# Shaping a nanobody against a PepSY domain

The target, from a Methylocystaceae PepSY domain-containing protein: MARRADPSGGVDCLNGREARRAIAEKRAVTLAQALRTARDAWPGEVIDYRLCTYDGRVAYELTLLADDGRVGRVRVSASDGALLGVR

The starting binder, a nanobody: QVQLVQSGGGLVQAGGSLRLSCAASVRLFDDFIFGWYRQAPGKQRELVADILFDGSTNYADSGKGRFTISRDNAKNTVYLQMNRLKPEDTAVYYCHALLGFGGIPNAWGQGTQVTVSS

Folding the sequences together gives this model.
């Protein structure tokens, strides 16, 4: 199945095996660091995470559920651990 | 699905130790992130510690230096060793499992009471 190009700069998420390998091989800041950054930005339970390429840069995409039921999506740079956004 | 069966806990005097266990009935145990959360009456559930698939860990400040999370992939079991317990550690403790990547829904254990008397 051919992947359709994303006209907004190409988003491509690693599958779980690829992502866990990249993290284990230290090609990104640690997932532990990304979790700390995300929890500081959106306190709550982490319910999902992904490692994706955005405009040629790699970032963690973390999904967090707050106690009041609000869901936040937190993007963290894989290269330096910086918070890139919350929505 | 993921089933998490907790054991351990109970009543202990301040300064004492407890070890909590969480046995996971899952495929791909090695790929999961596991964590321990706790909830005291009237308070929000809070992270105590987590342990990632590569063995790396995070600890909340409240238990740092006193608590140790570990995993035994051969036994599909996660542990929380709690030392130098304080009355402020009194809470219901929950284990938590997360696969990620849009995988199966995360899961919670049933909870176990830890009570620390002064």
């Amino acid at each position: 199945m051919a992947r359709r190009a994303d006209p907004s700069g190409g988003v491509d998420c690693l599958n779980g095996r690829e992502a866990r390998r990249a993290i284990a091989e230290k090609r990104a800041v640690t997932l532990a660091q990304a979790l700390r950054t995300a929890r500081d930005a959106w306190p709550g339970e982490v319910i999902d995470y992904r490692l994706c390429t955005y405009d040629g840069r790699v970032a963690y995409e973390l999904t967090l559920l707050a106690d009041d039921g609000r869901v936040g999506r937190v993007r963290v740079s894989a290269s330096d651990g910086a918070l890139l956004g919350v929505r | 699905q993921v089933q998490l069966v907790q054991s351990g806990g109970g009543l202990v005097q301040a300064g004492g130790s407890l070890r909590l266990s969480c046995a996971a009935s899952v495929r791909l145990f090695d790929d999961f992130i596991f964590g321990w959360y706790r909830q005291a009456p009237g308070k929000q559930r809070e992270l105590v510690a987590d342990i990632l698939f590569d063995g790396s860990t995070n600890y909340a400040d409240s238990g740092k230096g006193r608590f140790t999370i570990s995993r035994d992939n051969a036994k599909n079991t996660v542990y929380l060793q709690m030392n130098r317990l304080k009355p402020e550690d009194t809470a219901v403790y929950y284990c938590h499992a997360l696969l990620g990547f849009g995988g199966i829904p995360n899961a919670w254990g049933q909870g176990t009471q830890v009570t620390v008397s002064s």

The target site combines helices bearing Arg20, Ile23, Leu31, Ala32, Leu35 and Arg39 with a strand running from Glu45 to Arg50. Numbering is sequential along each chain, not by an antibody scheme. All structures and binding changes here come from computation, not experiment. Each variant is made from, and compared with, the current lead, initially the starting nanobody.

## 1. p.Phe53Asn

Q: Binder Phe53 in CDR2 rests against target Arg20, Ile23 and Leu31. After p.Phe53Asn, does binding go down?

A: Yes, predicted binding goes down, and Phe53 stays. Asn53 only grazes target Leu31, probably being too small and polar to cover this patch.

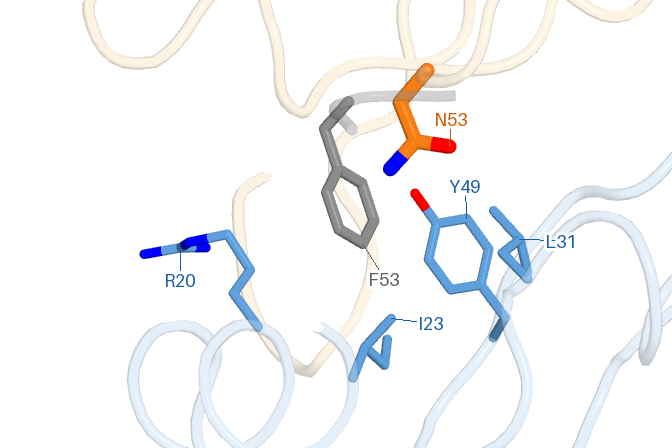
The p.Phe53Asn mutation (old side chain gray, new orange) beside target Arg20, Ile23, Leu31 and Tyr49 (blue). Dashes in these pictures mark polar contacts in a single prediction; the text follows the consensus of the predictions, so the two can differ.

## 2. p.Leu98Tyr and p.Gly100Ser

Q: In CDR3, binder Leu98 contacts target Val46, Ile47 and Tyr49, while Gly100 skims target Asp48 and Tyr49. Is binding impaired by p.Leu98Tyr with p.Gly100Ser?

A: Yes, severely in the prediction, and both are dropped. The variant cannot be placed reliably. Either larger residue might crowd the strand.

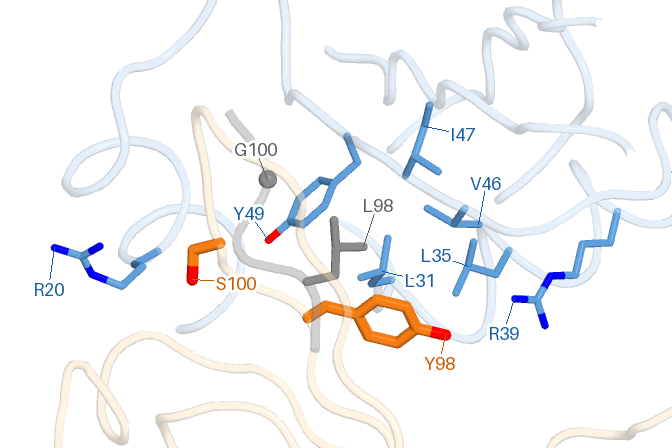
The p.Leu98Tyr and p.Gly100Ser mutations, with target residues including Val46, Ile47 and Tyr49.

## 3. p.Leu52His

Q: Binder Leu52 in CDR2 touches target Leu31, Ala32 and Leu35. Would p.Leu52His make a stronger or weaker candidate?

A: Stronger, by prediction, and it becomes the current lead. His52 keeps those partners, while binder Phe53 gains target Tyr49 and binder Asp54 gains target Ile23. The flat ring may seat the loop better.

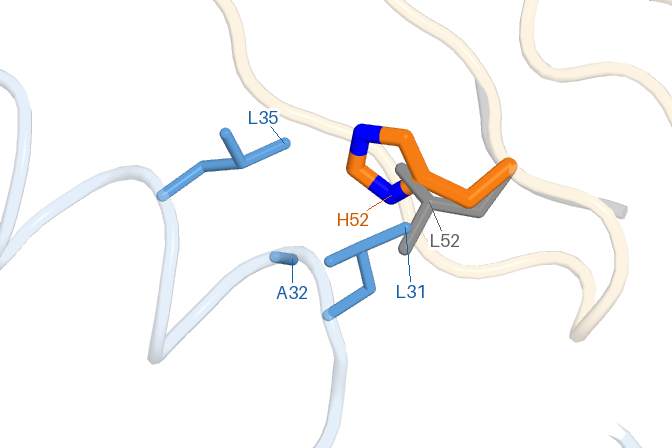
The p.Leu52His mutation beside target Leu31, Ala32 and Leu35.

## 4. p.Gly102His

Q: Binder Gly102 in CDR3 makes a backbone hydrogen bond to target Asp48. Does binding fall after p.Gly102His?

A: Yes, computed binding falls sharply, so Gly102 stays. His102 finds no lasting contact, and binder Phe101 also loses its bond to target Asp48. The loop may need glycine's backbone freedom.

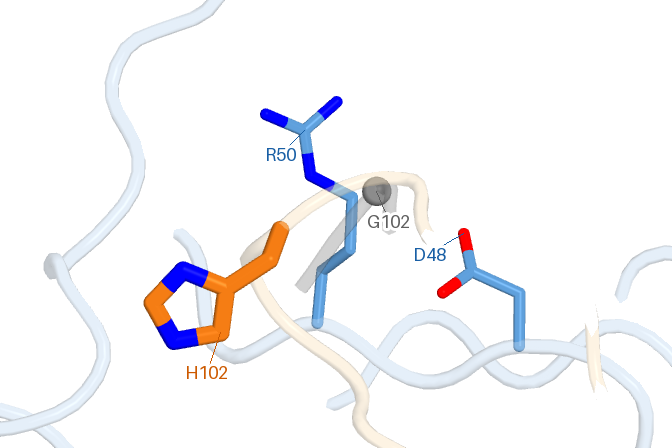
The p.Gly102His mutation with target Asp48 and Arg50.

## 5. p.Ile33Met and p.Ile104Thr

Q: Binder Ile33 in CDR1 meets target Leu31 and Tyr49; Ile104 in CDR3 has no consistent partner. Do p.Ile33Met and p.Ile104Thr impair binding?

A: Not at all; predicted binding is enhanced, and both join the current lead. Met33 reaches target Leu35, Val46 and Tyr49, while Thr104 remains unengaged. Flexible methionine may fit better between helix and strand, though neither mutation is tested alone.

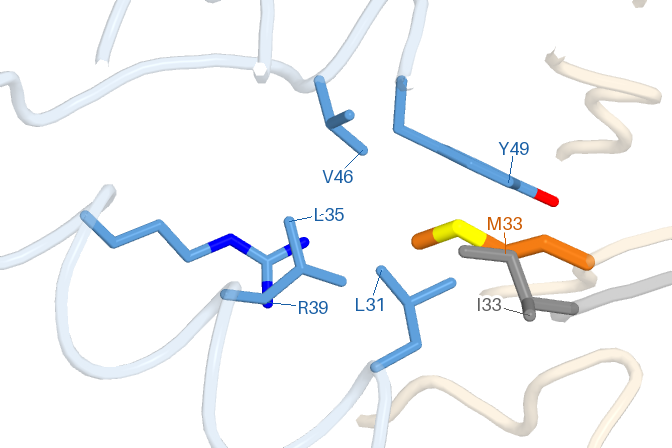
The p.Ile33Met mutation with target Leu31, Leu35, Arg39, Val46 and Tyr49.

## 6. p.Phe53Ile and p.Asn106Met

Q: Binder Phe53 now covers target Ala19, Arg20, Ile23, Leu31 and Tyr49; Asn106 in CDR3 hydrogen-bonds to target Glu45. Would p.Phe53Ile with p.Asn106Met be stronger or weaker?

A: Much weaker, as modelled, and neither is kept. Ile53 retains only target Arg20 and Leu31, and Met106 trades the hydrogen bond for contact with target Ile47. Either loss could contribute.

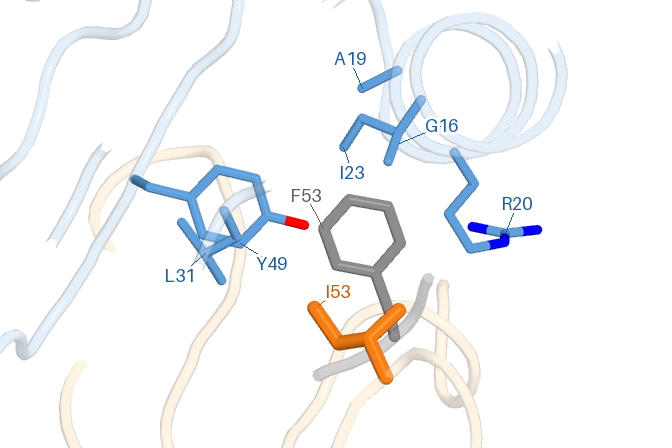
The p.Phe53Ile mutation among target residues including Arg20, Ile23 and Leu31.

## 7. p.Asp31Leu

Q: Binder Asp31 in CDR1 forms a salt bridge with target Arg20. After p.Asp31Leu, does binding drop?

A: Yes, predicted binding drops steeply, and Asp31 stays. No dependable bound arrangement emerges, plausibly because leucine cannot pair with arginine's charge.

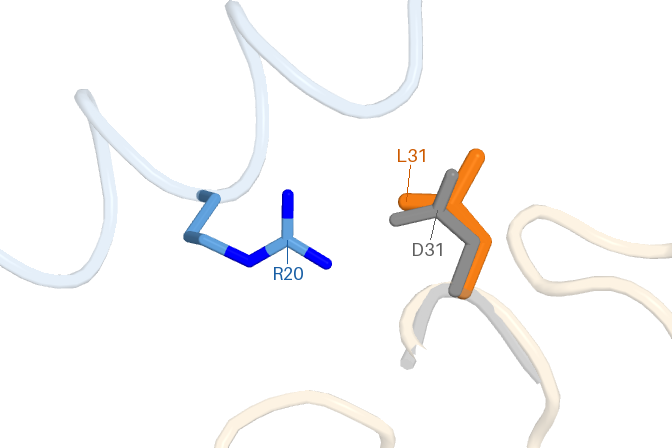
The p.Asp31Leu variant laid onto the earlier design's pose, with target Arg20.

## 8. p.Leu98Tyr

Q: Binder Leu98 lies along target Val46 through Tyr49. Is binding impaired by p.Leu98Tyr alone?

A: Yes, it is predicted to be badly impaired, so Leu98 stays. The binder's placement is uncertain even without the serine of variant 2. Tyrosine's rigid, polar-tipped ring probably fits poorly against the strand.

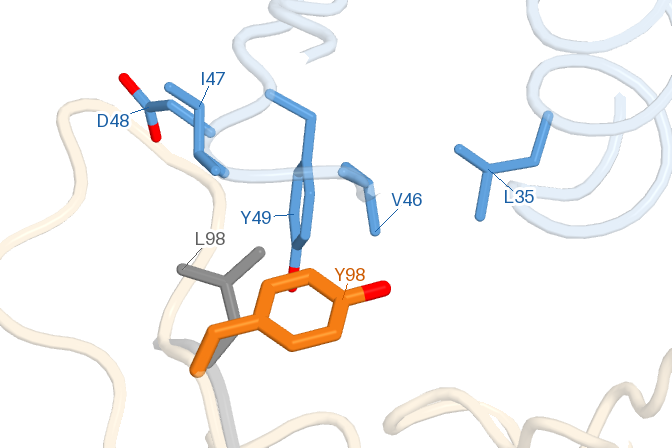
The p.Leu98Tyr variant overlaid on the earlier pose, with target Leu35 and Val46 through Tyr49.

## 9. p.Pro105Ile

Q: Binder Pro105 in CDR3 makes no persistent target contact. Would p.Pro105Ile give a stronger or weaker candidate?

A: Stronger, the prediction suggests, and it becomes the current lead. Ile105 is also unengaged, but backbone hydrogen bonding to target Tyr49 shifts from binder Leu99 to Leu98 and Gly100. Removing proline may let the loop align better, although binder Asn106 loses its bond to target Glu45.

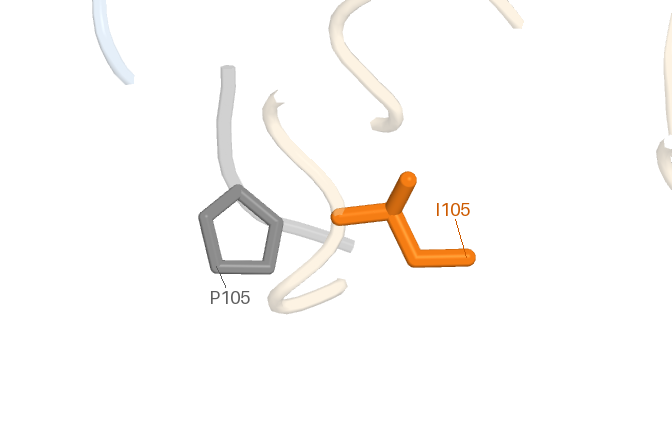
The p.Pro105Ile mutation, with no target residue near enough to draw.

## 10. p.Asp31Phe

Q: Binder Asp31 pairs with target Arg20 and now makes a backbone hydrogen bond to target Tyr49. Does binding go down after p.Asp31Phe?

A: Yes, far down in the prediction, and the mutation is discarded. No convincing complex appears. As with leucine, hydrophobic bulk seems a poor substitute for charge.

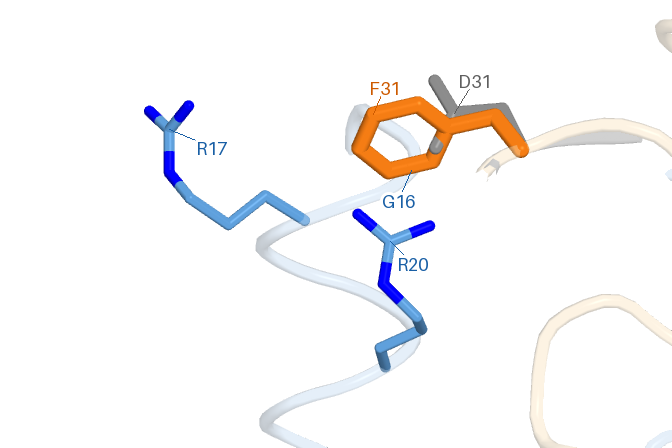
The p.Asp31Phe variant overlaid on the earlier pose, with target Gly16, Arg17 and Arg20.

## 11. p.Asp31Phe and p.Phe101Gly

Q: Binder Asp31 holds target Arg20 and Tyr49. Phe101 in CDR3 touches target Asn15, Gly16, Ala19 and Tyr49, with backbone bonds to Asp48 and Tyr49. Do p.Asp31Phe and p.Phe101Gly impair binding?

A: Yes, computed binding is greatly impaired, and both are dropped. The complex is again uncertain. Since p.Asp31Phe does this alone, the pair reveals little about glycine.

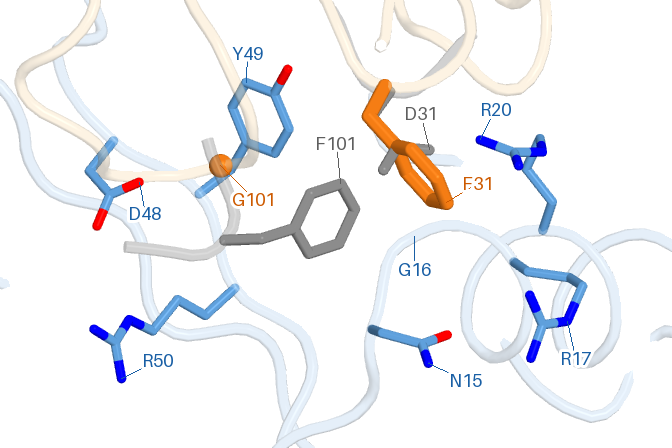
The p.Phe101Gly and p.Asp31Phe variant overlaid on the earlier pose, with target residues including Asn15, Arg20 and Tyr49.

## 12. p.Phe101Gly

Q: Binder Phe101 engages both the target's Asn15 to Ala19 region and its strand. Would p.Phe101Gly alone be stronger or weaker?

A: Weaker, as predicted binding goes, so Phe101 stays. Gly101 preserves the backbone bonds to target Asp48 and Tyr49 but loses the ring's contacts, suggesting that the side chain adds its own grip.

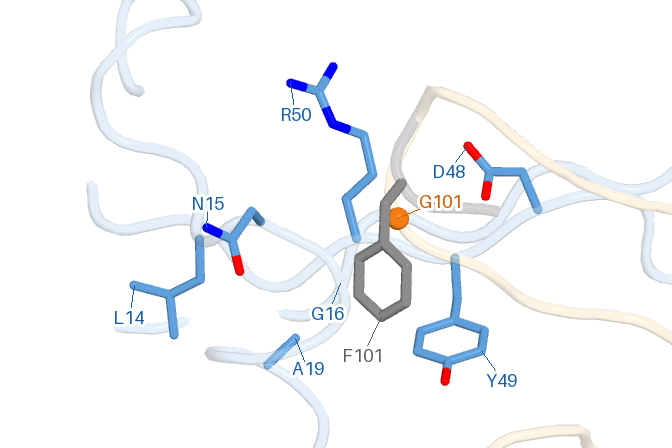
The p.Phe101Gly mutation with target residues including Asn15, Gly16, Ala19 and Tyr49.

## 13. p.Asp54Ser and p.Asn58Lys

Q: In CDR2, binder Asp54 touches target Ile23 and Thr30 and hydrogen-bonds to the target's Leu31 backbone; binder Asn58 brushes target Arg39. After p.Asp54Ser and p.Asn58Lys, does binding decline?

A: Yes, modelled binding declines sharply, and neither is kept. No reliable placement is found. Serine may lose aspartate's contacts, or lysine may repel target Arg39; the effects cannot be separated.

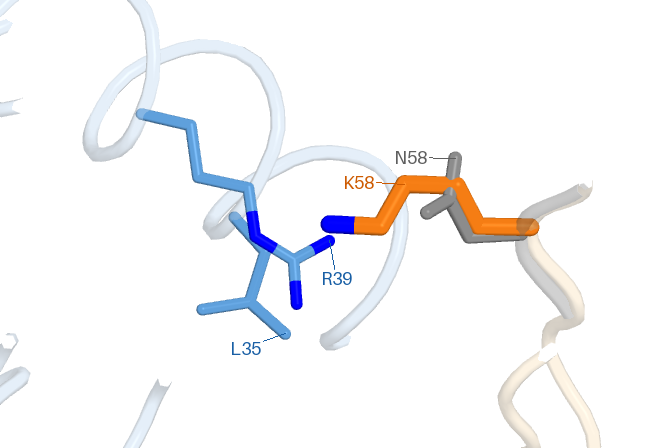
The p.Asn58Lys mutation overlaid on the earlier pose, with target Leu35 and Arg39.

## 14. p.Thr57Phe

Q: Binder Thr57 in CDR2 only just reaches target Ala32. Is binding impaired by p.Thr57Phe?

A: No, predicted binding is roughly preserved, and the current lead keeps Thr57. Phe57 merely skims target Ala32 and Arg36, so this position appears peripheral.

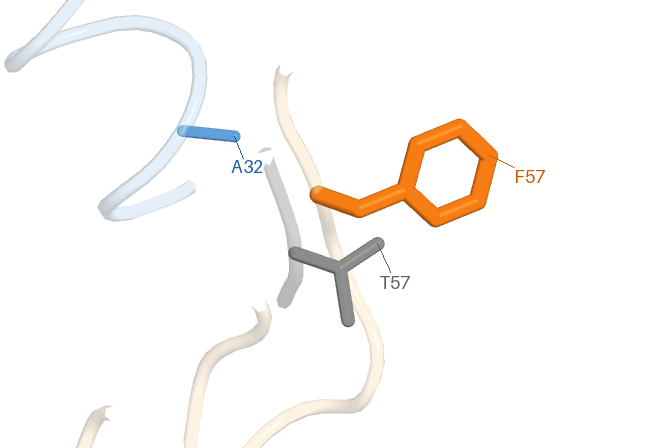
The p.Thr57Phe mutation near target Ala32.

## 15. p.Asp50Trp and p.Leu99Arg

Q: Binder Asp50 in CDR2 forms a salt bridge with target Arg39; Leu99 in CDR3 grazes target Asp48 and Tyr49. Would p.Asp50Trp with p.Leu99Arg be stronger or weaker?

A: Stronger, by prediction, and both enter the current lead. Trp50 spreads over target Leu35, Arg39, Glu45 and Val46, while Arg99 hardly meets target Tyr49. Binder framework Tyr37 gains a hydrogen bond to target Glu45. Broad packing may outweigh the lost salt bridge, though neither mutation is isolated.

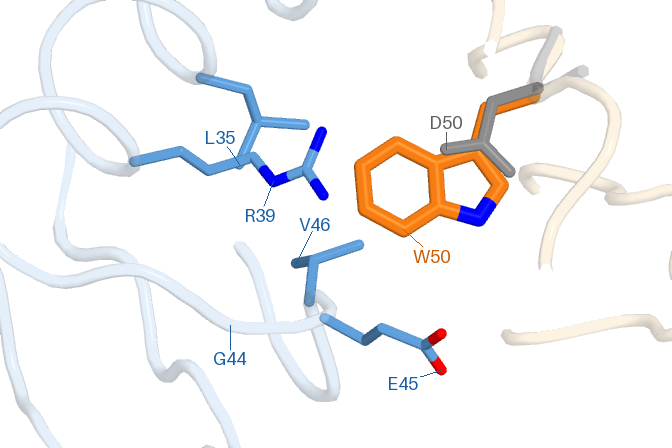
The p.Asp50Trp mutation with target Leu35, Arg39, Gly44, Glu45 and Val46.

## 16. p.Asp30Glu and p.Leu98Lys

Q: Binder Asp30 in CDR1 makes a backbone hydrogen bond to target Arg20. Binder Leu98 contacts target Val46, Ile47 and Tyr49, with a backbone bond to the last. Does binding fall after p.Asp30Glu and p.Leu98Lys?

A: Yes, predicted binding falls steeply, and both are discarded. Glu30 touches target Arg20 without the bond, and Lys98 only brushes target Ile47. A charge on this hydrophobic patch is a likely but unproven cause.

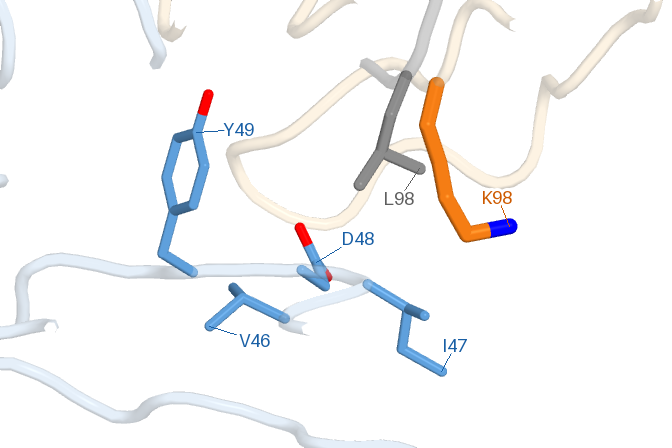
The p.Leu98Lys mutation beside target Val46 through Tyr49.

## 17. p.Asp30Asn

Q: Binder Asp30 has that backbone bond to target Arg20. Is binding impaired by p.Asp30Asn?

A: No, computed binding is about level, and the current lead keeps Asp30. Asn30 makes the same bond, so charge here seems dispensable.

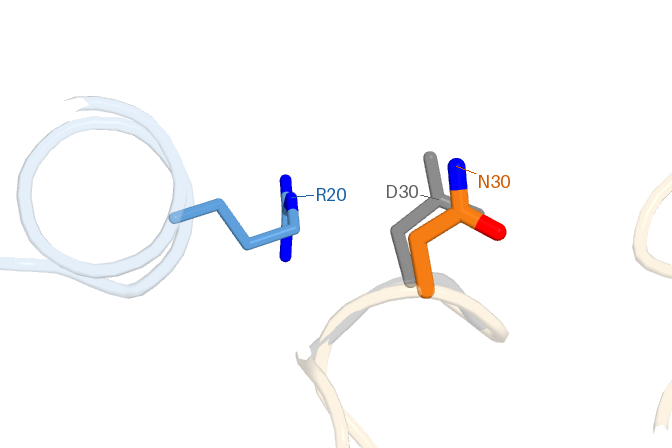
The p.Asp30Asn mutation beside target Arg20.

## The resulting design

The best design overall: QVQLVQSGGGLVQAGGSLRLSCAASVRLFDDFMFGWYRQAPGKQRELVAWIHFDGSTNYADSGKGRFTISRDNAKNTVYLQMNRLKPEDTAVYYCHALRGFGGTINAWGQGTQVTVSS

It carries p.Ile33Met, p.Asp50Trp, p.Leu52His, p.Leu99Arg, p.Ile104Thr and p.Pro105Ile. It is predicted to bind far better than the start, with a confidently modelled interface.

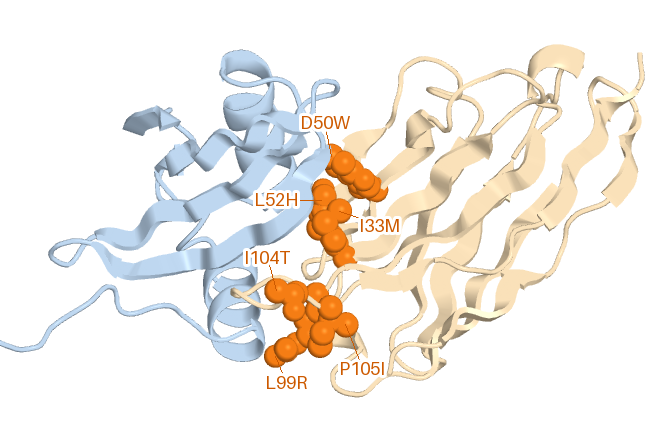
The whole final complex, with the target pale blue, the binder pale orange and side chains changed from the start as orange spheres.

## What this target wants

The predictions favor a binder with acidic Asp31 facing target Arg20, aliphatic Leu98 against the strand, and aromatic Phe53 and Phe101 against the helical surface. They favor backbone hydrogen bonds from CDR3 to target Asp48 and Tyr49, apparently helped by binder Gly102 and by isoleucine instead of proline at 105. Binder His52 suits the patch at target Leu31 and Ala32. Binder Met33 and Trp50 cover target Val46, though each arrives with a second mutation.

The predictions argue against hydrophobic replacements at binder position 31, tyrosine at 98, histidine at 102 and removing the rings at 53 or 101. Lysine at 58 or 98 is also suspect, on the evidence of paired mutations only.